The target is a metal-binding protein, or one domain of it: MTHGHEVLHMMEGHSYPTRESLIEAIIRRFGPEELFYTCSAEGMTAAELVDFLEARGKFMPAGGDGFTADASKICNH

The starting binder is an antibody Fv: VH: QVQLQQSGPRLVRPSQTLSLTCAISGDSITKNINYWSWIRQSPSRGLEWLGRTYYYGSWTNDYAVSVKSRITVNPDTSRNQFTLQLNSVTPEDTALYYCARLGLIRDTGTYAFDYWGQGTLVTVSS VL: QSALTQPASVSGSPGQSITISCTGTSSDIGTFDFVSWYQQHPDKAPKVLLYEVSKRPSGVSSRFSGSKSGNTASLTISGLQAEDQADYHCSSYSGNTKRVFGGGTKLTVL

Folding the sequences together gives this model.
């Protein structure tokens, strides 16, 4: 399993136009079978992780209509 | 060495339930995240992925749309095995059935069907 | 009706190179690089030959290579040998299903 922080780090410096574009990027980087975890949740698919991170306010606007990780909200454990 | 050994009836009557078992040796069905899959093969359709089960904290199943209403894949952790149940079979379900592990080829996050059972030819006829 | 399209059969003479195609859509082949190839000899279970389009597991000959262009993945067998006579199946991650297969290709070595 991959910690959700690694996805936030992957997003840094990149802009994602849609939720689906982020899910595709996660699948391309980590593989379609990879599951994700955080301190409070485990066993998430890429799509579930994206929804989890959004609900926790981990994203911010990027240039244009896209979004990226909010660097101020990335915990490093 | 990981080995998958299949068992189950080879003749099933129409409208009945096809039931097959895949016993695992050399690996644990729960220890690592592997995807325990059922795949069938026929001359008209080639290889057809049917579904899978996998364990992380709890069991999750994924099924092909074509069989989703009729299929169940059940793990049995105490026997280190998993089963296929396919309800309401017709002659169209006649095929060579395989269990297979979708497992990590390398420590790169890439999965492939790396271990397969020996196959069970199931005939659906009256 | 397989999700991925392969030629039903191909043939070649010993020492030649042959290519087997596997065509799908952007959602199953074009967007991602998770194409796998399986070799199946008569009365045997399939065996993984390539993964991630072009990568070989340990023990697979370098005569087997893979590539992808657009929505078509290709398996190339160079230096064709009699033992290469088998069925070949492509597989890929699908956006709507977890994995899909091609219809298979029978390779005959003449």

The site centres on the target's Gly31–Leu35 loop, flanked by helical Glu24, Ile27 and Arg28 and a strand carrying Glu42, Gly43 and Met44. Binder residues are marked HC (heavy chain) or LC (light chain) and numbered sequentially along each chain; unmarked residues are the target's. Structures and binding changes alike are computed predictions, not measurements. Each variant is built on and compared with the baseline, the best design so far.

Is HC p.Gly57Arg + LC p.Gly95Leu a weaker or stronger partner for the target?

Prediction: Stronger, it appears, and both substitutions enter the baseline. Neither glycine makes a steady contact. LC Leu95 in CDR-L3 now rests against Glu24, while HC Arg57 in CDR-H2 brings a positive charge just within reach of Glu42. Either could account for the gain.

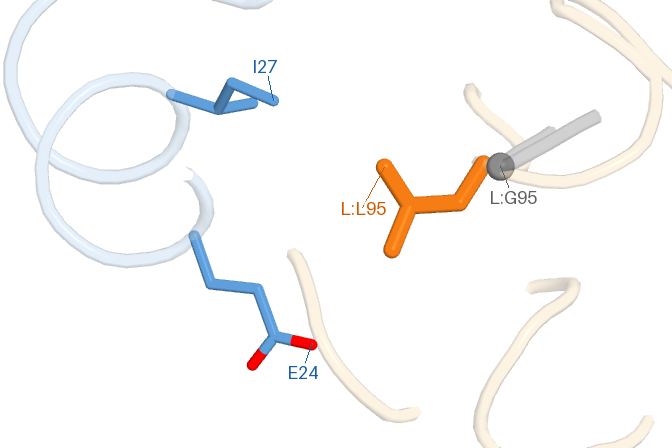
LC p.Gly95Leu beside Glu24 and Ile27, with the old residue gray, the new one orange and target residues blue. Throughout, dashed lines are the polar contacts of just the one model drawn; the description keeps to bonds found in a majority of the models.

Is it true, as a colleague thinks, that HC p.Tyr35Phe + HC p.Tyr56Ser binds more poorly than the baseline?

Prediction: No, it binds more strongly, and both substitutions are kept. In CDR-H1, HC Phe35 still lies against Glu33 but lacks the tyrosine's hydrogen bond to its backbone. HC Ser56 only grazes Leu35 and Gly43, giving up broader packing and a hydrogen bond to Glu42, while HC Tyr54 settles against Leu35. Less bulk may let CDR-H2 sit better.

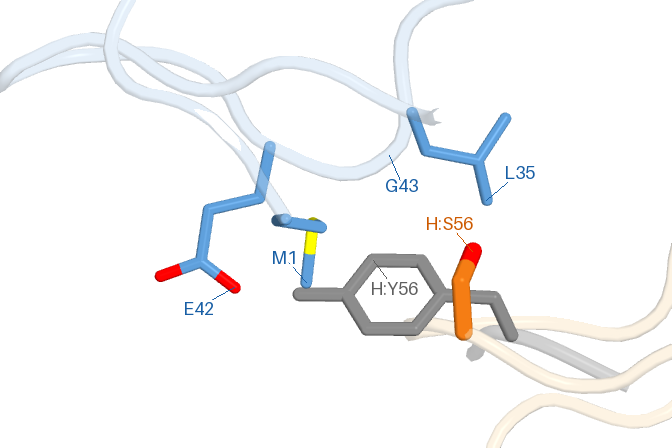
HC p.Tyr56Ser with Met1, Leu35, Glu42 and Gly43.

Does HC p.Gly109Glu favour or disfavour binding?

Prediction: It does neither, so the baseline stands. The CDR-H3 glycine brushes Phe30, whereas the glutamate finds no lasting partner, which may explain why its charge is tolerated. Elsewhere, LC Leu95 picks up packing against Glu24.

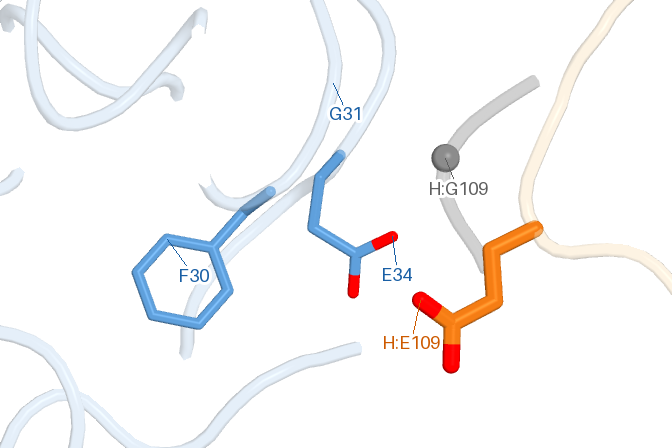
HC p.Gly109Glu near Phe30, Gly31 and Glu34.

Could LC p.Phe32Asp give the binder a tighter hold?

Prediction: No, a far looser one. LC Phe32 in CDR-L1 covers Glu24, Ile27 and Arg28, and with aspartate the binder cannot be placed reliably. Trading a broad nonpolar ring for a negative charge near Glu24 is a likely cause.

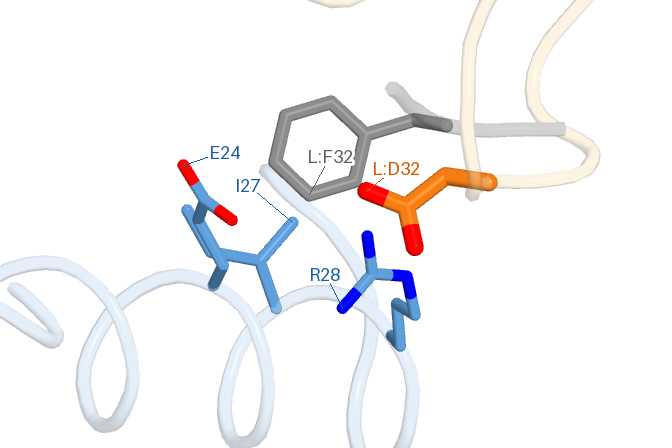
LC p.Phe32Asp laid onto the baseline pose, with Glu24, Ile27 and Arg28.

Does LC p.Phe32Tyr + LC p.Tyr93Ile make a weaker or stronger partner?

Prediction: Much weaker, it appears. The binder adopts a different pose, losing both the helix contacts of LC Phe32 and the packing of LC Tyr93 against Ile27 and Pro32. Neither replacement engages steadily. The added hydroxyl, the lost ring or both may spoil the fit around Ile27.

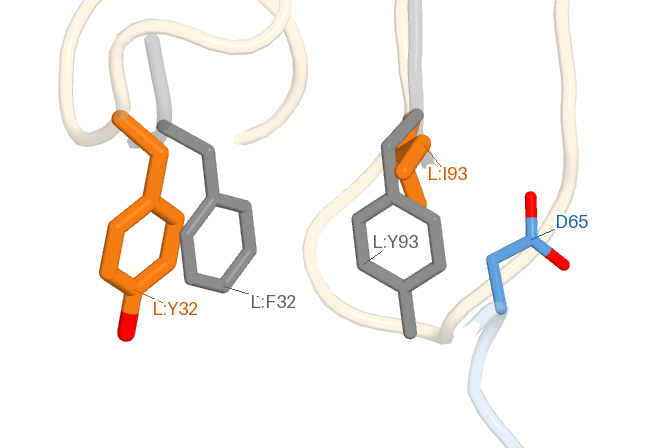
LC p.Phe32Tyr + LC p.Tyr93Ile near Asp65, with the old binder laid onto the new pose.

Is a colleague right to expect poorer binding from HC p.Ile33Phe?

Prediction: Yes, far poorer. Both side chains meet Met1 and Leu35 from CDR-H1, so local contacts do not explain the drop. LC Tyr93 loses Ile27, hinting that the larger ring disturbs the fit farther away.

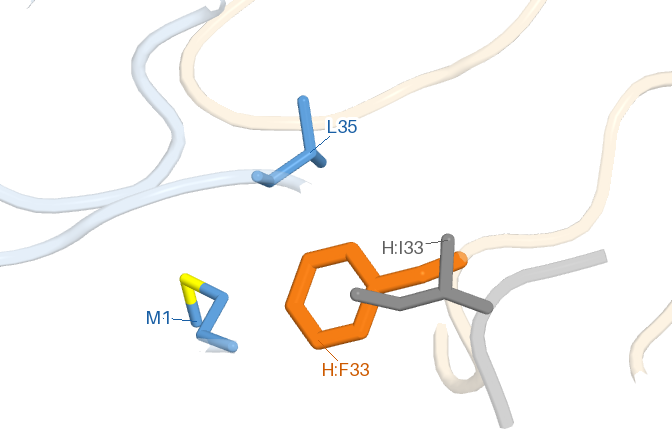
HC p.Ile33Phe against Met1 and Leu35.

Is binding favoured or disfavoured by HC p.Phe35Asn + LC p.Arg99Tyr?

Prediction: It is strongly disfavoured. HC Asn35 replaces ring packing with a hydrogen bond to Glu33, but the salt bridge from LC Arg99 to that glutamate disappears, and LC Tyr99 merely skims Pro32. The pose shifts, taking HC Ile33 and HC Tyr54 off Leu35. One neutral hydrogen bond probably cannot repay these losses.

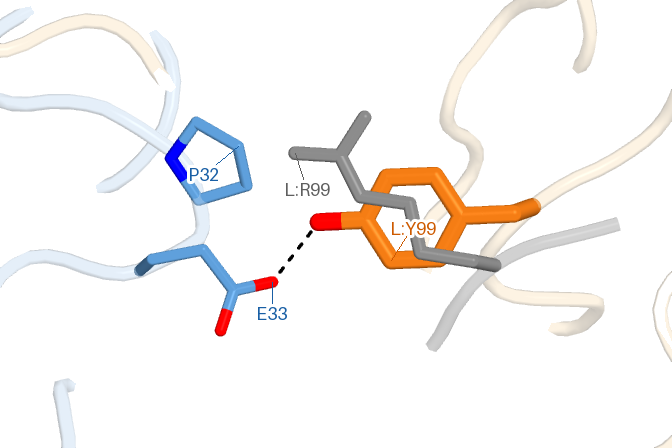
LC p.Arg99Tyr beside Pro32 and Glu33.

Could HC p.Arg52Asn + HC p.Gly109Leu tighten the hold?

Prediction: No, the hold loosens. In the baseline, HC Arg52 of CDR-H2 forms a second salt bridge to Glu33, which the shorter, neutral asparagine cannot supply. HC Leu109 loses the glycine's faint touch on Phe30, although LC Leu95 gains Glu24. The missing charge is the likelier cause.

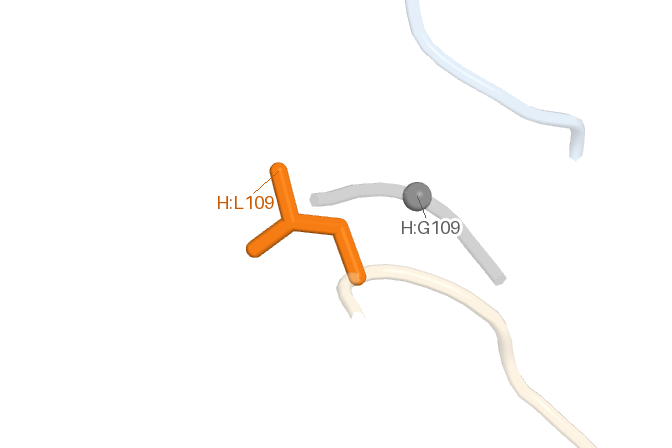
HC p.Gly109Leu, with the old binder laid onto the new pose and no target residue close enough to draw.

Is the HC p.Tyr54Leu variant a weaker or stronger partner?

Prediction: Weaker, it appears. The tyrosine lies against Leu35, which the replacement scarcely reaches, and the HC Arg52 salt bridge to Glu33 also goes. The ring may both cover Leu35 and help position its CDR-H2 neighbour.

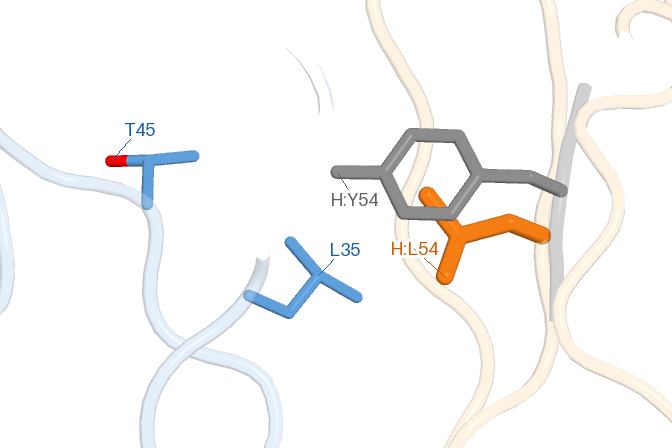
HC p.Tyr54Leu with Leu35 and Thr45.

Is it true that HC p.Phe35His + HC p.Arg57Tyr binds more poorly?

Prediction: Yes, by a wide margin. HC His35 and HC Tyr57 preserve their predecessors' packing against Glu33 and Glu42 respectively, yet HC Arg52 loses its salt bridge. A polar ring beside Glu33 might unsettle that pairing, though neither substitution is tested alone.

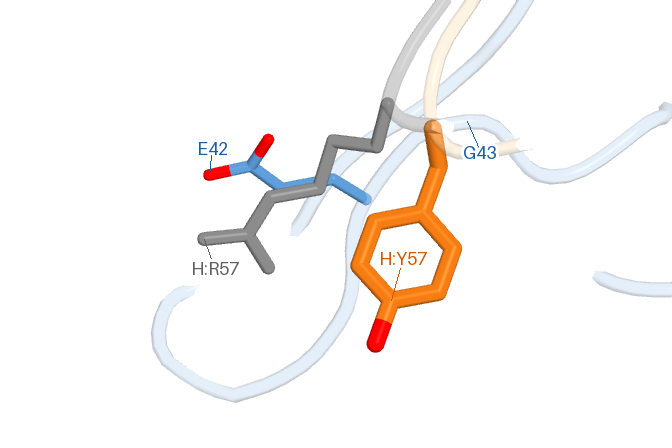
HC p.Arg57Tyr beside Glu42 and Gly43.

Does LC p.Tyr93Arg favour or disfavour binding?

Prediction: It disfavours binding heavily. The CDR-L3 tyrosine covers Ile27 and Pro32. In a different pose, the arginine instead meets Gly64 and Asp65, hydrogen-bonding to the Gly64 backbone. A flexible, charged side chain seems ill suited to the original nonpolar patch.

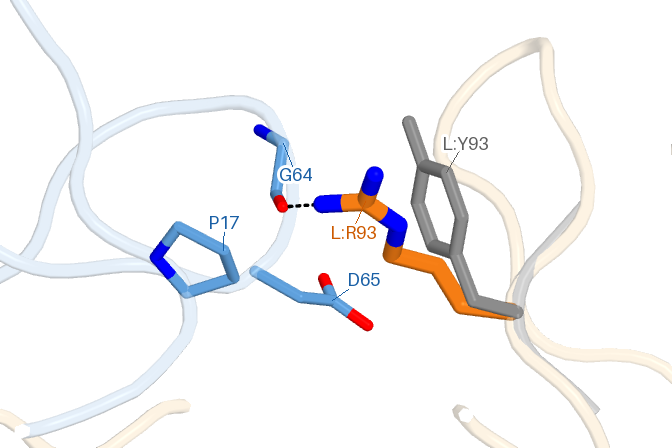
LC p.Tyr93Arg with Pro17, Gly64 and Asp65, the old binder laid onto the new pose.

Could HC p.Phe35His + HC p.Arg57Asn give a tighter hold?

Prediction: No, a much looser one. The original residues rest against Glu33 and Glu42, but no dependable pose emerges for the variant, so its contacts cannot explain the result.

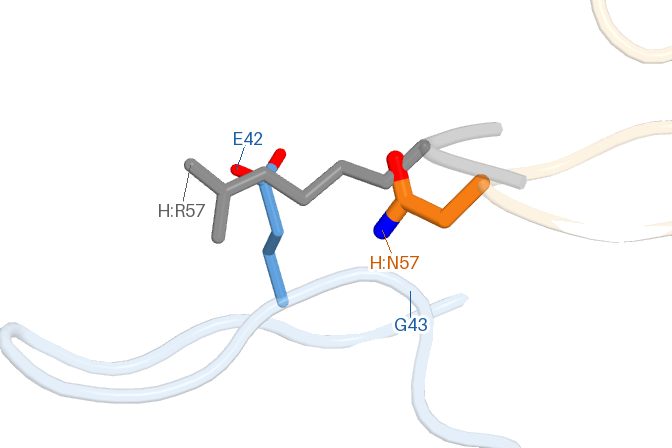
HC p.Arg57Asn with Glu42 and Gly43.

Is HC p.Phe35Asn + HC p.Leu102His a weaker or stronger partner?

Prediction: Far weaker, it appears. Both original side chains flank Glu33; HC Asn35 hardly reaches it, and HC His102 has no steady contact. In the shifted pose, HC Arg52 and HC Leu104 press against Glu33 and HC Ile105 replaces LC Phe34 on Gly31, while HC Ile33 and HC Tyr54 leave Leu35. Nonpolar walls around Glu33 may keep the whole interface aligned.

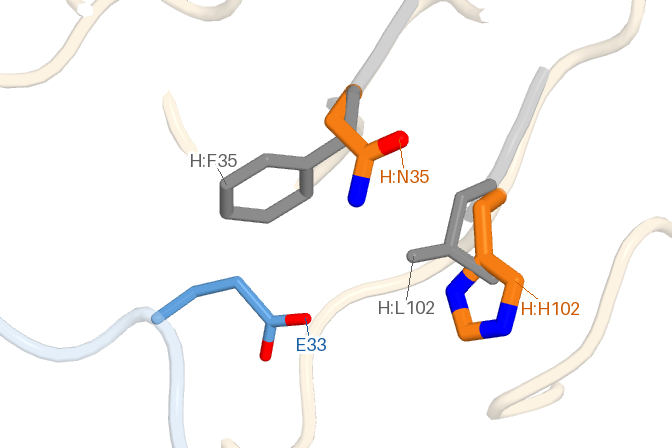
HC p.Phe35Asn + HC p.Leu102His around Glu33, with the old binder laid onto the new pose.

Does HC p.Ser56Gly bind more poorly, as a colleague suspects?

Prediction: No, it binds more strongly and becomes the baseline. Like the serine, the glycine only brushes Leu35 and Gly43, adding a light touch on Glu42. Its neighbour HC Arg57, however, leaves Glu42, lies against Met44 and forms a backbone-to-backbone hydrogen bond with Gly43. Glycine's small size and flexibility probably let CDR-H2 approach the strand.

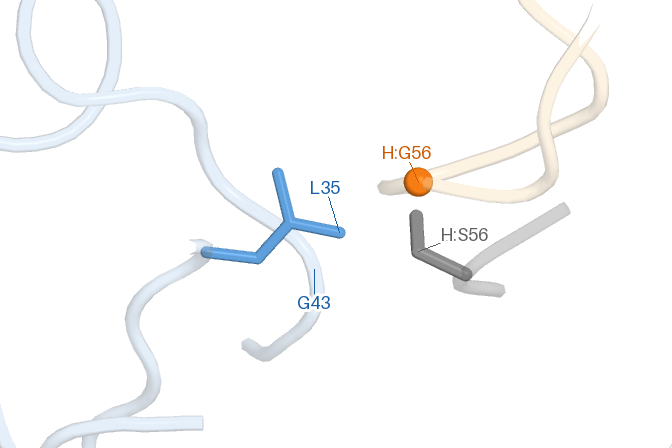
HC p.Ser56Gly near Leu35 and Gly43, with the old binder laid onto the new pose.

Is binding favoured or disfavoured by HC p.Tyr111Asn + LC p.Phe32Asn?

Prediction: It is greatly disfavoured. Small amides replace two rings, one against Glu33 and one across the target helix, and the binder's placement becomes uncertain. Lost packing at either position could be responsible.

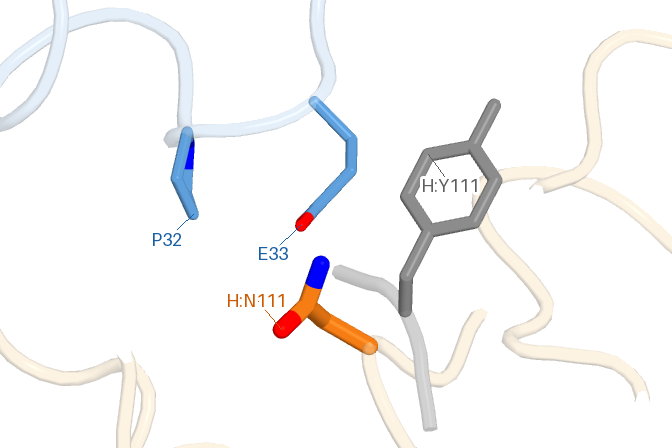
HC p.Tyr111Asn laid onto the baseline pose, with Pro32 and Glu33.

Could HC p.Arg52Leu + HC p.Gly56Leu strengthen the hold?

Prediction: No, it weakens. HC Leu52 cannot form the salt bridge to Glu33. HC Leu56 reaches Met1, while HC Arg57 exchanges its Gly43 hydrogen bond and Met44 contact for packing and a salt bridge with Glu42. Lost charge and renewed bulk may both contribute.

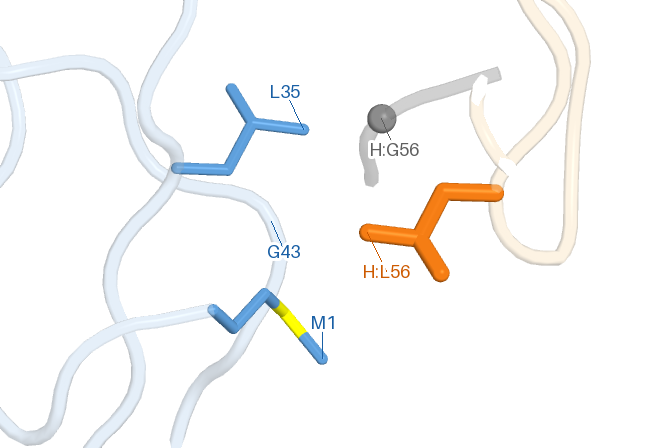
HC p.Gly56Leu with Met1, Leu35 and Gly43, the old binder laid onto the new pose.

Does HC p.Arg52Asn + HC p.Gly109Ser make a weaker or stronger partner?

Prediction: Weaker, it appears. Neither new residue contacts the target steadily, so a Glu33 salt bridge goes, along with the glycine's light contacts with Phe30, Gly31 and Glu34. Since HC position 109 tolerates glutamate in an earlier baseline, suspicion falls mainly on losing the arginine.

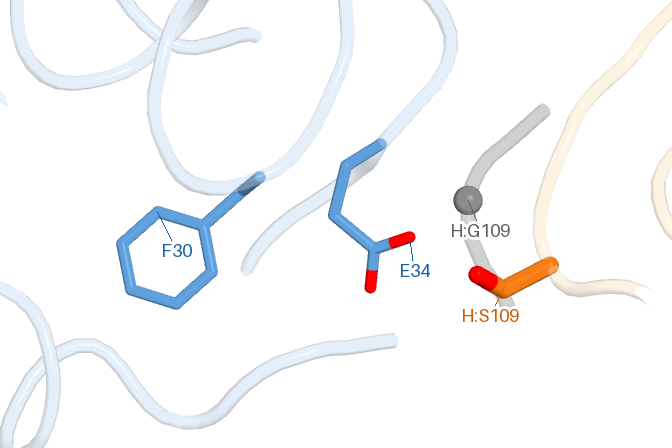
HC p.Gly109Ser near Phe30 and Glu34.

The best design overall carries HC p.Tyr35Phe + HC p.Tyr56Gly + HC p.Gly57Arg + LC p.Gly95Leu. It has a confidently modelled interface and is predicted to bind far better than the start.

Its sequence is: VH: QVQLQQSGPRLVRPSQTLSLTCAISGDSITKNINFWSWIRQSPSRGLEWLGRTYYGRSWTNDYAVSVKSRITVNPDTSRNQFTLQLNSVTPEDTALYYCARLGLIRDTGTYAFDYWGQGTLVTVSS VL: QSALTQPASVSGSPGQSITISCTGTSSDIGTFDFVSWYQQHPDKAPKVLLYEVSKRPSGVSSRFSGSKSGNTASLTISGLQAEDQADYHCSSYSLNTKRVFGGGTKLTVL

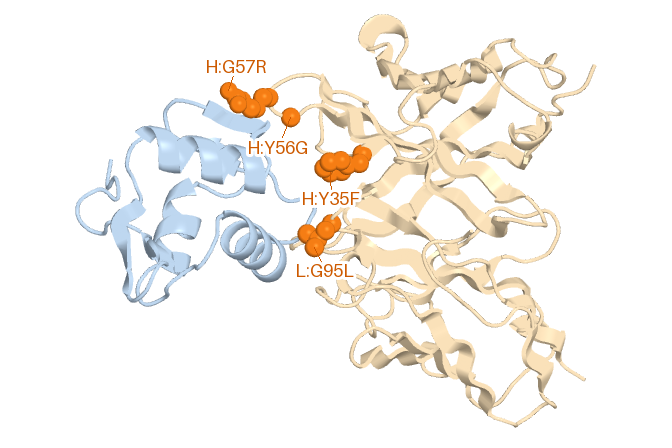
The final complex, with the target pale blue, the binder pale orange and side chains that differ from the start as orange spheres.

The predictions favour a binder that surrounds Glu33 with two positive charges, HC Arg52 and LC Arg99, and with aromatic or nonpolar walls from HC Phe35, HC Leu102 and HC Tyr111, although this evidence comes from paired substitutions. They favour rings at LC 32, 34 and 93 over the surface around Ile27 and Pro32, and isoleucine at HC 33 with tyrosine at HC 54 against Leu35. Beside the strand, they favour glycine at HC 56, which appears to let the HC Arg57 backbone pair with Gly43. They argue against removing either arginine at Glu33, making its walls smaller and more polar, placing charges at LC 32 or 93, losing the ring at HC 54, or adding bulk at HC 33 or 56.